Fitting a nanobody to desulfoferrodoxin

A surface that mixes charged and aromatic side chains poses an awkward problem for a binder, which must cover the nonpolar parts without stripping water from charges it cannot pair. This site on desulfoferrodoxin was such a surface, with tyrosine and tryptophan on its strands and several acidic residues in its loops. Every structure and outcome here was predicted, and none rests on a binding measurement.

The target sequence was: MTQLREVYYCEKCGNVVEVLNEGAPALVCCGVPMEKLEAKTEDASTEKHVPFVQEVEGGVLVKVGQNQAHPMLENHYIKFIEVVRKDKVYRLELKPNDMPEGFFPVKKEDIIEVREWCNLHGFWKS

The starting nanobody was: QVQLQESGGGLVQTGGSLRLSCKASGRTSSIKSMAWSRQAPGKQREFVASIVLVDGFTYYSGSVKGRFTVSRDNAKETVYLQMNDLKPEDSAVYYCAARGRSLIQDSSEAYPYWGRGTQVTVSS

Co-folded model of the target and the binder:
């Protein structure tokens, strides 16, 4: 059984999907069950992935990471940042050469989760 | 098509250090990341550490972070696990694993290739 907002990954082709309506006991891609991803919460290298949330006028600024920006190269970049609240998800889609950050018009106290996808190193949350 | 061979296990005192090696052979160009897992008697296999081969990005389980260091030598097709400040609870068979994606995974099901393991025993 999938749950709303779960993220699944296909090991064979690299497809990443987010559950918008929970249902069937398994998602299948390339003939095999997709792997449910758990977002990582601790940086373990010099490259920063855990998103940092800063309160600003009118909402929050989310940075990946706080003191050292993650690379934003054609083959290595943050593809999206999501801010999840009870009944809404804000998703900022980024491209190479963008800054790895974004403003979200959400009070920090209303945020359930802030998460991001690195195309090489996967799924991370604060 | 990929063979993984661990070495460097042995007996060491609490607080000691040990360095494991994992040599890959066969179709090694298809491998994008490698990992170390361990299994103590009567326990489930648990993730220890991983490394992305192209850029050297590393990821560690909370139980070993700060004590263990994974590294690579791509020219030798070898990854290493430097284990410092060893504790009796680190005693296990340590397995090397490999997969064809750079995405970091800590689930054993994500790894199609496994070595035979090397025993590490930490005495008190």
């Amino acid at each position: 059984m999938t749950q709303l907002r779960e993220v699944y990954y296909c090991e064979k082709c690299g497809n990443v999907v987010e559950v918008l309506n929970e249902g069937a006991p398994a998602l299948v891609c390339c003939g095999v069950p997709m792997e449910k991803l758990e977002a990582k919460t601790e940086d373990a290298s010099t490259e920063k992935h855990v998103p940092f949330v800063q309160e600003v006028e009118g909402g929050v600024l989310v940075k990946v990471g706080q003191n050292q920006a993650h690379p934003m190269l054609e083959n290595h970049y943050i593809k999206f940042i999501e801010v999840v609240r009870k009944d809404k998800v804000y998703r900022l889609e980024l491209k190479p050469n963008d800054m790895p950050e974004g403003f979200f018009p959400v009070k920090k106290e209303d945020i359930i989760e802030v998460r991001e996808w690195c195309n090489l190193h996967g799924f991370w949350k604060s | 098509q990929v063979q993984l061979q661990e070495s460097g296990g042995g007996l060491v005192q609490t607080g000691g250090s040990l360095r494991l090696s994992c040599k890959a052979s066969g179709r090694t160009s298809s491998i994008k990341s490698m990992a170390w897992s361990r299994q103590a008697p009567g326990k489930q296999r648990e993730f220890v550490a991983s490394i992305v081969l192209v850029d050297g990005f590393t990821y560690y389980s909370g139980s070993v972070k700060g004590r263990f260091t994974v590294s690579r030598d791509n020219a030798k097709e070898t990854v290493y696990l430097q284990m410092n400040d060893l504790k009796p609870e680190d005693s296990a068979v340590y397995y090397c694993a490999a997969r064809g994606r750079s995405l970091i995974q800590d689930s054993s099901e994500a790894y199609p290739y496994w070595g035979r393991g090397t025993q590490v025993t930490v005495s008190s």

Residues are numbered sequentially along each chain, not by an antibody scheme. Each mutant was made from the template, meaning the best nanobody so far. The starting template had no reliably placed binding mode.

The first mutant combined Ile104Val and Gln105Ser in CDR3, and it was expected to help. The nanobody now took a defined position, with Val104 resting against target Lys40 and Trp124 and its backbone hydrogen bonding to Lys40 and the backbone of target His121. Binder Ser105 only grazed target Glu35. Smaller side chains may have let the loop come close enough to pair backbones, though neither mutation was tried alone. This mutant became the template.

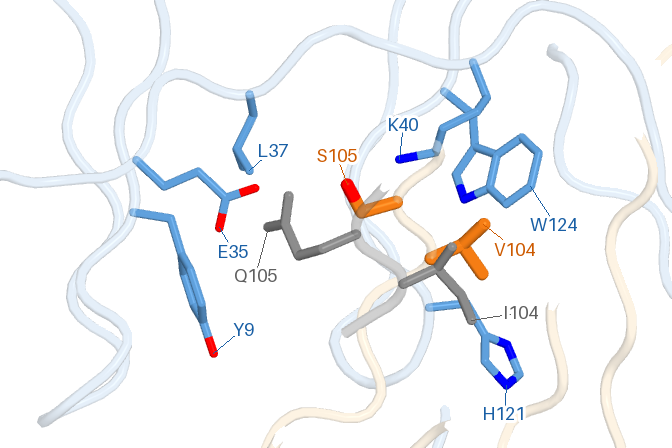
Ile104Val and Gln105Ser, with old side chains gray, new ones orange, and target residues including Glu35, Lys40, His121 and Trp124 blue. The close-ups each come from a single predicted structure, whose polar contacts are dashed; the discussion ignores those that don't recur across predictions.

Asp55Ser, in CDR2, was expected to hurt badly. The aspartate had hydrogen bonded to target His121, and with serine the complex could no longer be placed reliably. A short, neutral hydroxyl was perhaps a poor substitute for a carboxylate as the histidine's partner.

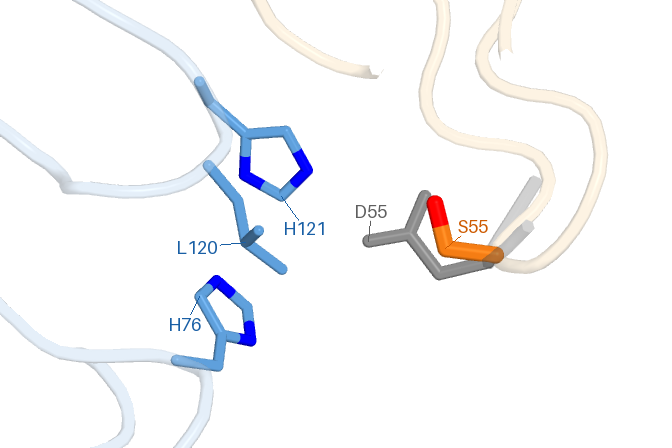
Asp55Ser beside target His76, Leu120 and His121.

Phe57Asn, also in CDR2, was expected to hurt a great deal. The ring had lain against target Glu47, His49, His121 and Trp124, and no dependable pose survived its removal. A small polar amide probably could not cover that broad, largely aromatic patch.

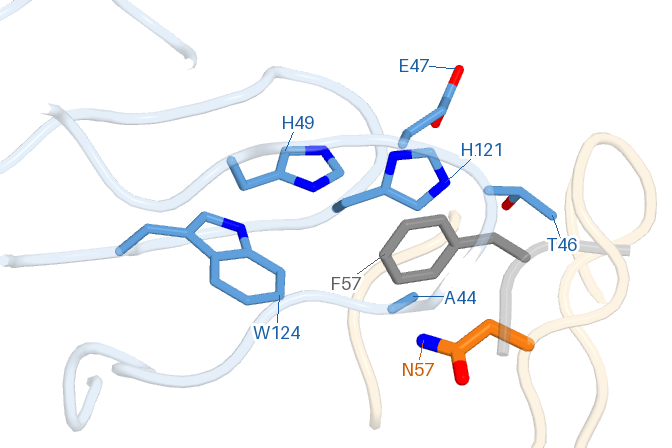
Phe57Asn among target Glu47, His49, His121 and Trp124.

Pairing Tyr59Ala in CDR2 with Arg101Lys in CDR3 was expected to hurt severely. The tyrosine had covered target Lys40 and Trp124. The arginine had leaned on target Tyr9 and Glu11, hydrogen bonding to Tyr9 and to the backbone of Glu11 and Lys12. Alanine removed a ring, and lysine kept the charge with fewer hydrogen bond donors, so either could have left the pose as uncertain as it became.

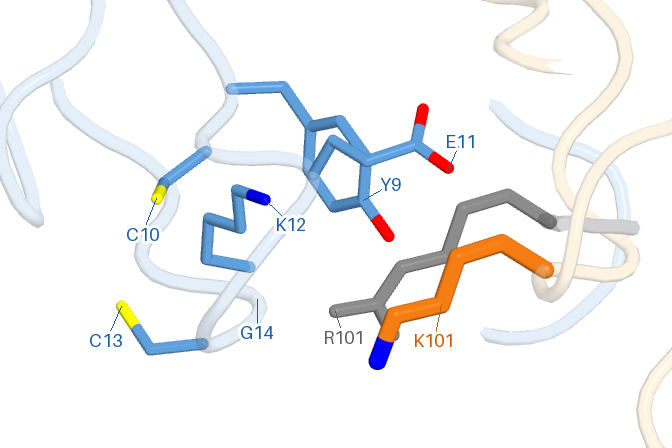
Arg101Lys near target Tyr9, Glu11 and Lys12.

The next mutant carried Asp55Gln with Arg99Asp and Leu103Ile in CDR3, and was expected to hurt greatly. In the template, Arg99 formed salt bridges with target Glu11 and Glu35, while Leu103 sat against target Tyr9, Trp117 and Gly122. The mutant found no settled position. An acid facing those glutamates was a plausible cause, although the partner of target His121 had changed too.

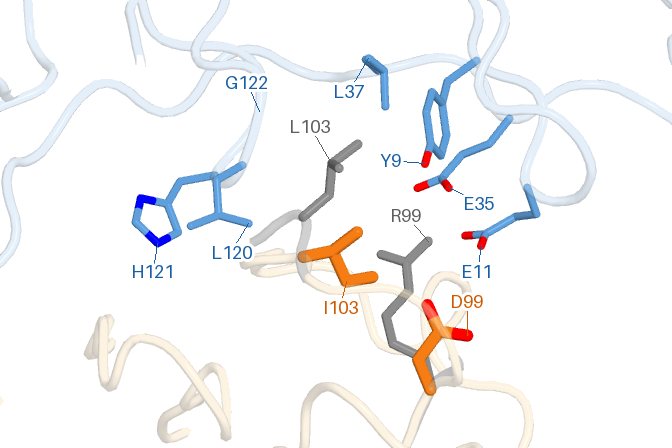
Leu103Ile and Arg99Asp, overlaid on the template's pose, with target Tyr9, Glu11, Glu35 and Gly122.

Together, Arg99Leu and Ser102Gly in CDR3 were expected to hurt badly. Leucine could not replace the arginine's salt bridges, and glycine removed a serine that had touched target Leu120 and hydrogen bonded to its backbone. Glycine may also have loosened the loop. No clear binding mode remained.

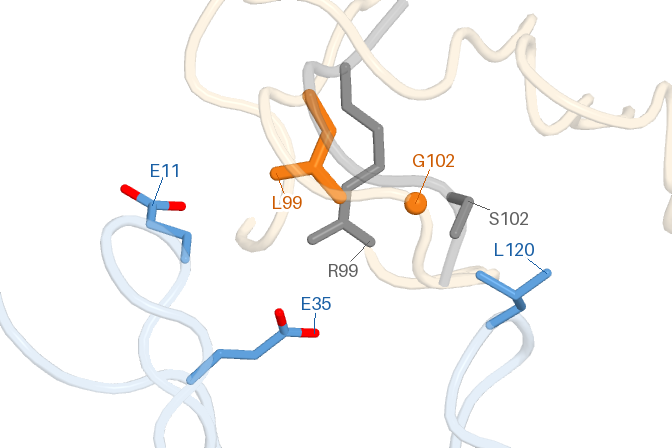
Ser102Gly and Arg99Leu with target Glu11, Glu35 and Leu120.

Asp55Glu alone was expected to hurt, though less than serine had. It kept the charge of the residue that bonded to target His121, yet the pose became doubtful. Charge therefore seemed insufficient, and the extra methylene may have carried the carboxylate past its best position.

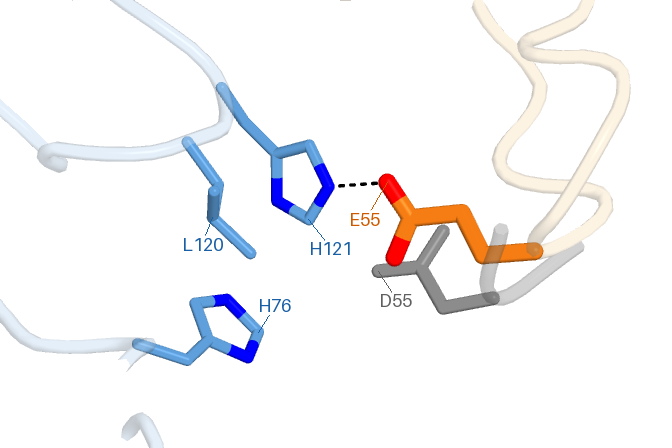
Asp55Glu beside target His76, Leu120 and His121.

When Asp55Glu came with Tyr59Val and Arg99Lys, the set was expected to hurt severely. Every charge was preserved, but the partners of target His121, Glu11 and Glu35 changed shape, and the ring over target Lys40 and Trp124 was gone. Without a trustworthy pose, the damage could not be apportioned.

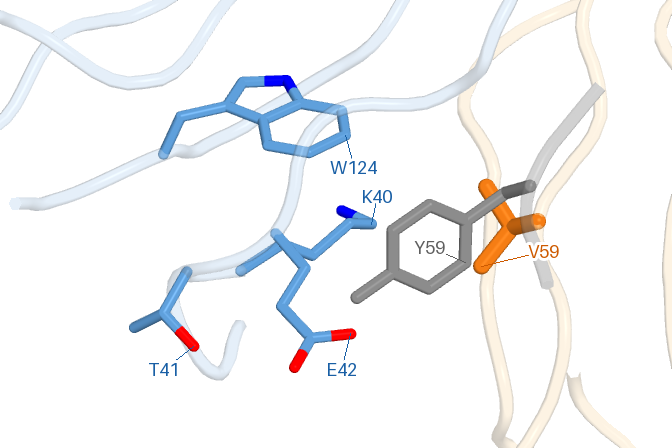
Tyr59Val near target Lys40, Glu42 and Trp124.

Arg99Asp with Ala110Gln, both in CDR3, was expected to hurt greatly. The alanine had only skimmed target Glu11 and Glu35, the acids paired with the arginine, and the mutant had no definite placement. Repulsion between carboxylates was again a likely explanation, though the larger glutamine could have contributed.

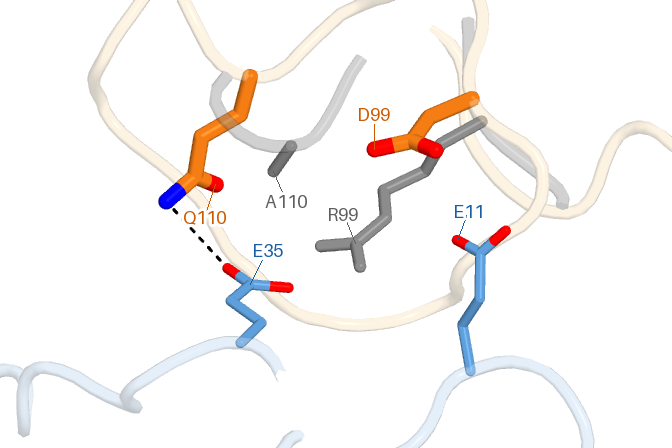
Arg99Asp and Ala110Gln with target Glu11 and Glu35.

A mutant bearing Val52Ile in CDR2, Arg101Asn and Val104Ile was expected to hurt. Binder Val52 had scarcely reached target His121, whereas Arg101 and Val104 had both hydrogen bonded to the target. The pose was unresolved, as it had been with the original Ile104. That fitted the idea of limited room beside target Lys40 and Trp124, without proving it.

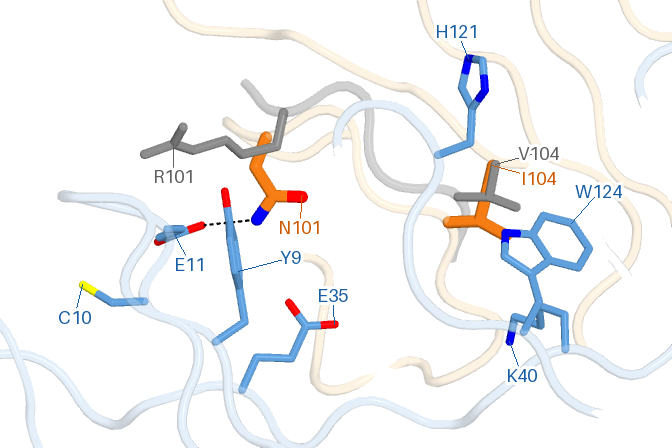
Arg101Asn and Val104Ile with target Tyr9, Glu11, Lys40 and Trp124.

Tyr59His plus Arg101Tyr was expected to hurt a great deal. A smaller, more polar ring replaced the one on target Lys40 and Trp124, and a rigid ring replaced the flexible arginine along target Tyr9 and Glu11. Either might have fitted poorly, and no convincing complex emerged.

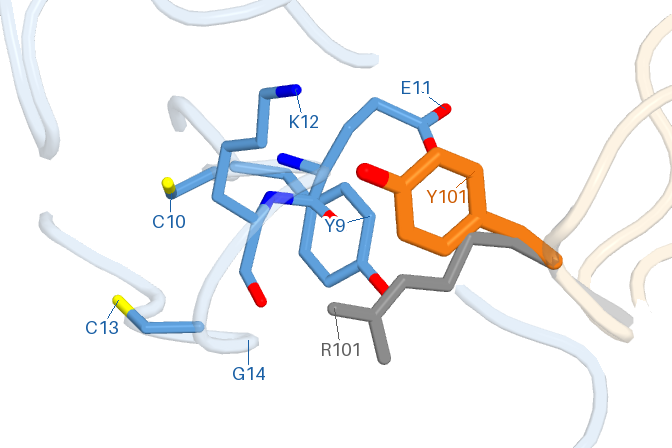
Arg101Tyr, overlaid on the template's pose, with target Tyr9, Glu11 and Lys12.

Combining Phe57Ala with Arg101Leu was expected to hurt badly. The mutant gave up the ring against target His49, His121 and Trp124 along with the arginine's polar tip, and its position became uncertain. Given the Phe57Asn result, losing the ring may have been enough.

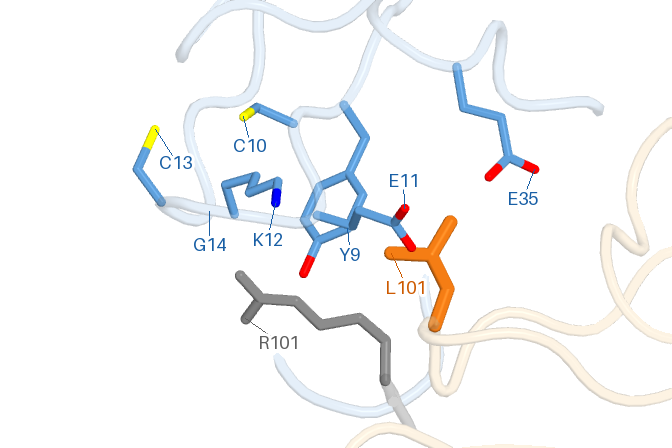
Arg101Leu near target Tyr9, Glu11 and Glu35.

Arg101Thr alone was expected to help. Threonine kept both the packing and the hydrogen bond with target Tyr9, while dropping the arginine's contacts with target Glu11 and Lys12. Elsewhere, binder Val104 now pressed against target His121. The arginine's long reach was apparently dispensable, and a compact hydroxyl side chain may have let the loop settle better. Earlier substitutions here had all come with other mutations, so they had never shown that arginine was required. This mutant became the template.

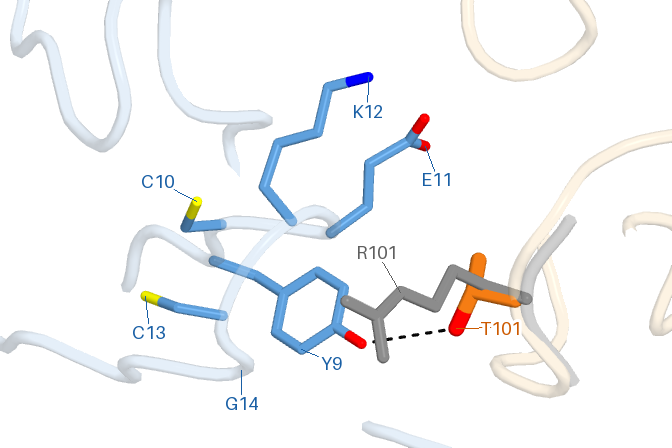
Arg101Thr near target Tyr9, Glu11 and Lys12.

Gly56Asp in CDR2, together with Leu103Ile, was expected to help. Binder position 56 made no lasting target contact before or after. Isoleucine kept the leucine's place against target Tyr9, Trp117 and Gly122 and added a hydrogen bond between its backbone and that of target Leu120. Binder Arg99 also regained its earlier salt bridge to target Glu11. Branching near the backbone may have favored an extended loop, but neither mutation could be credited alone. Both were carried forward, suggesting that Leu103Ile had previously suffered from its companions.

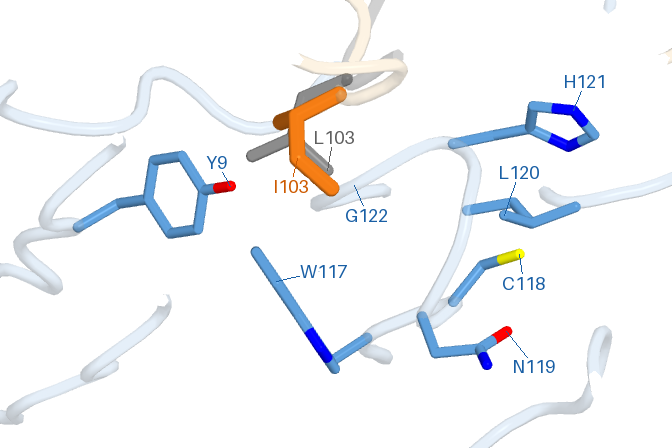
Leu103Ile among target Tyr9, Trp117, Leu120 and Gly122.

Asp55Gly and Thr58Ser in CDR2, with Ala110Val, were expected to hurt severely. The aspartate had bonded to target His121, despite lying near the like charge of target Glu47, and glycine held no steady contact. Binder position 58 still only brushed the target, and Val110 made firmer contact with target Glu35. The lost hydrogen bond seemed the likeliest cause.

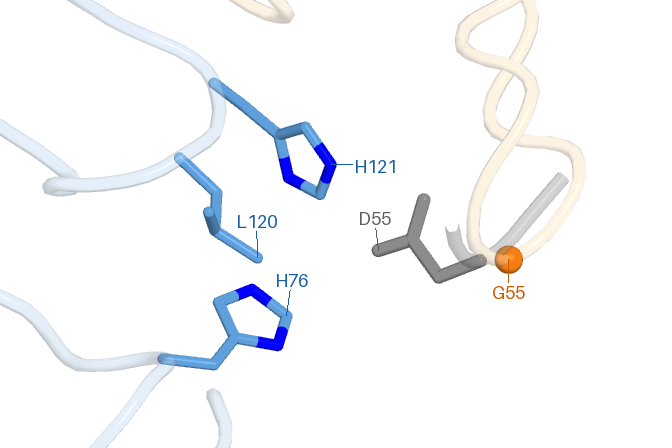
Asp55Gly beside target His76, Leu120 and His121.

Ser33Thr in CDR1, with Gly100Leu and Pro112Arg in CDR3, was expected to help. Where proline had made no stable contact, Arg112 formed a salt bridge with target Glu11. Binder Arg99 let go of that glutamate and kept target Glu35. Binder position 100 exchanged a backbone hydrogen bond to Glu11 for a glancing touch, and position 33 stayed out of steady contact. Giving each glutamate its own arginine may have been the benefit, although that was not isolated. All three mutations entered the template.

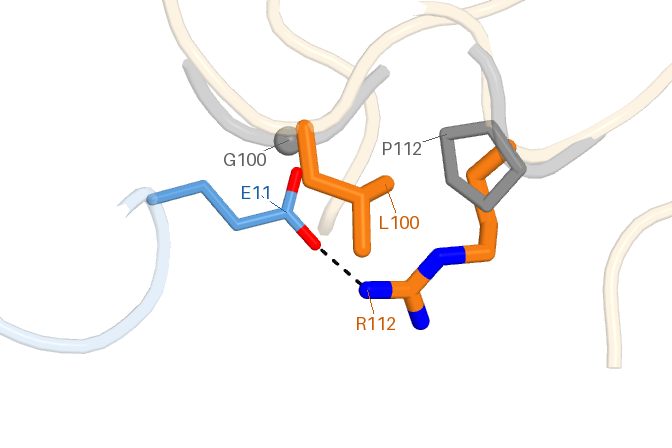
Gly100Leu and Pro112Arg with target Glu11.

Asp55Thr with Tyr59Phe was expected to hurt. Threonine kept the hydrogen bond to target His121 and also lay against it, while phenylalanine covered target Lys40 and Trp124 as tyrosine had. The contacts did not explain this result, though the lost charge or the lost tyrosine hydroxyl might have mattered.

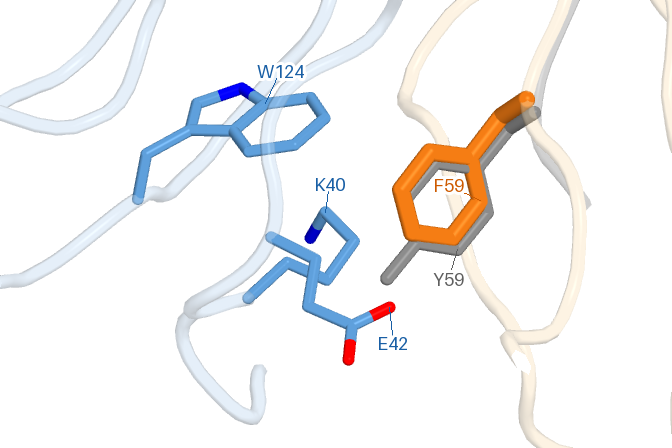
Tyr59Phe near target Lys40, Glu42 and Trp124.

Val54Thr in CDR2, joined by Arg99Phe and Ser105Gly, was expected to hurt greatly. The valine had rested on target Leu120 and the arginine had paired with target Glu35, which the serine hardly reached. No reliable pose remained. Removing the positive charge was a reasonable suspect, as was putting a hydroxyl against the leucine.

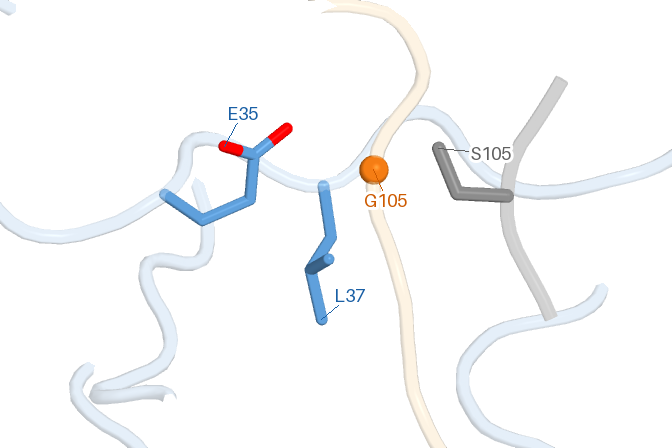
Ser105Gly near target Glu35 and Leu37.

The best design was thus the template carrying Ser33Thr, Gly56Asp, Gly100Leu, Arg101Thr, Leu103Ile, Ile104Val, Gln105Ser and Pro112Arg. Together these mutations were expected to help greatly relative to the start, and the interface was predicted with confidence.

Its sequence was: QVQLQESGGGLVQTGGSLRLSCKASGRTSSIKTMAWSRQAPGKQREFVASIVLVDDFTYYSGSVKGRFTVSRDNAKETVYLQMNDLKPEDSAVYYCAARLTSIVSDSSEAYRYWGRGTQVTVSS

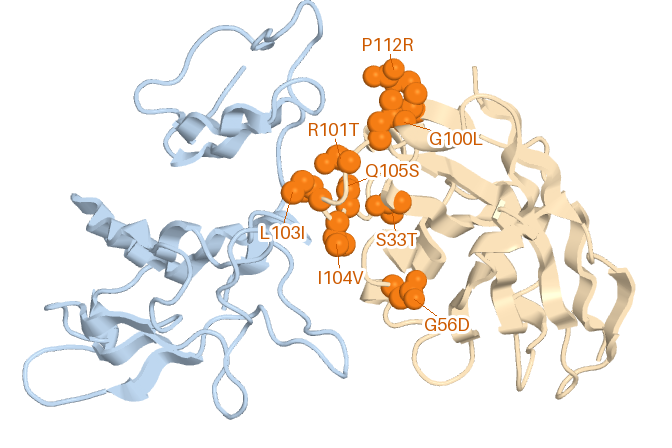
The whole final complex, with the target pale blue, the binder pale orange, and side chains that differ from the start as orange spheres.

The predictions favored a binder whose CDR3 lay close along the target, with compact side chains and paired backbones. Binder Thr101 offered a small polar group to target Tyr9, and Ser102 bonded to the backbone of target Leu120. The branched, nonpolar Ile103 and Val104 covered target Tyr9, Trp117, Lys40 and Trp124 while bonding to the target's main chain at Leu120 and His121. Beside them, binder Arg99 and Arg112 met target Glu35 and Glu11, respectively.

In CDR2, the predictions favored nonpolar Val54 on target Leu120, aspartate at position 55 for target His121, and the rings of Phe57 and Tyr59 around target Trp124. Framework Lys65 added a hydrogen bond to the backbone of target Asp43. The clearest things to avoid were replacing binder Asp55, even with glutamate, and removing the Phe57 ring. With less certainty, because these changes never came alone, the predictions also disfavored replacing binder Arg99, shrinking Tyr59 or enlarging Val104.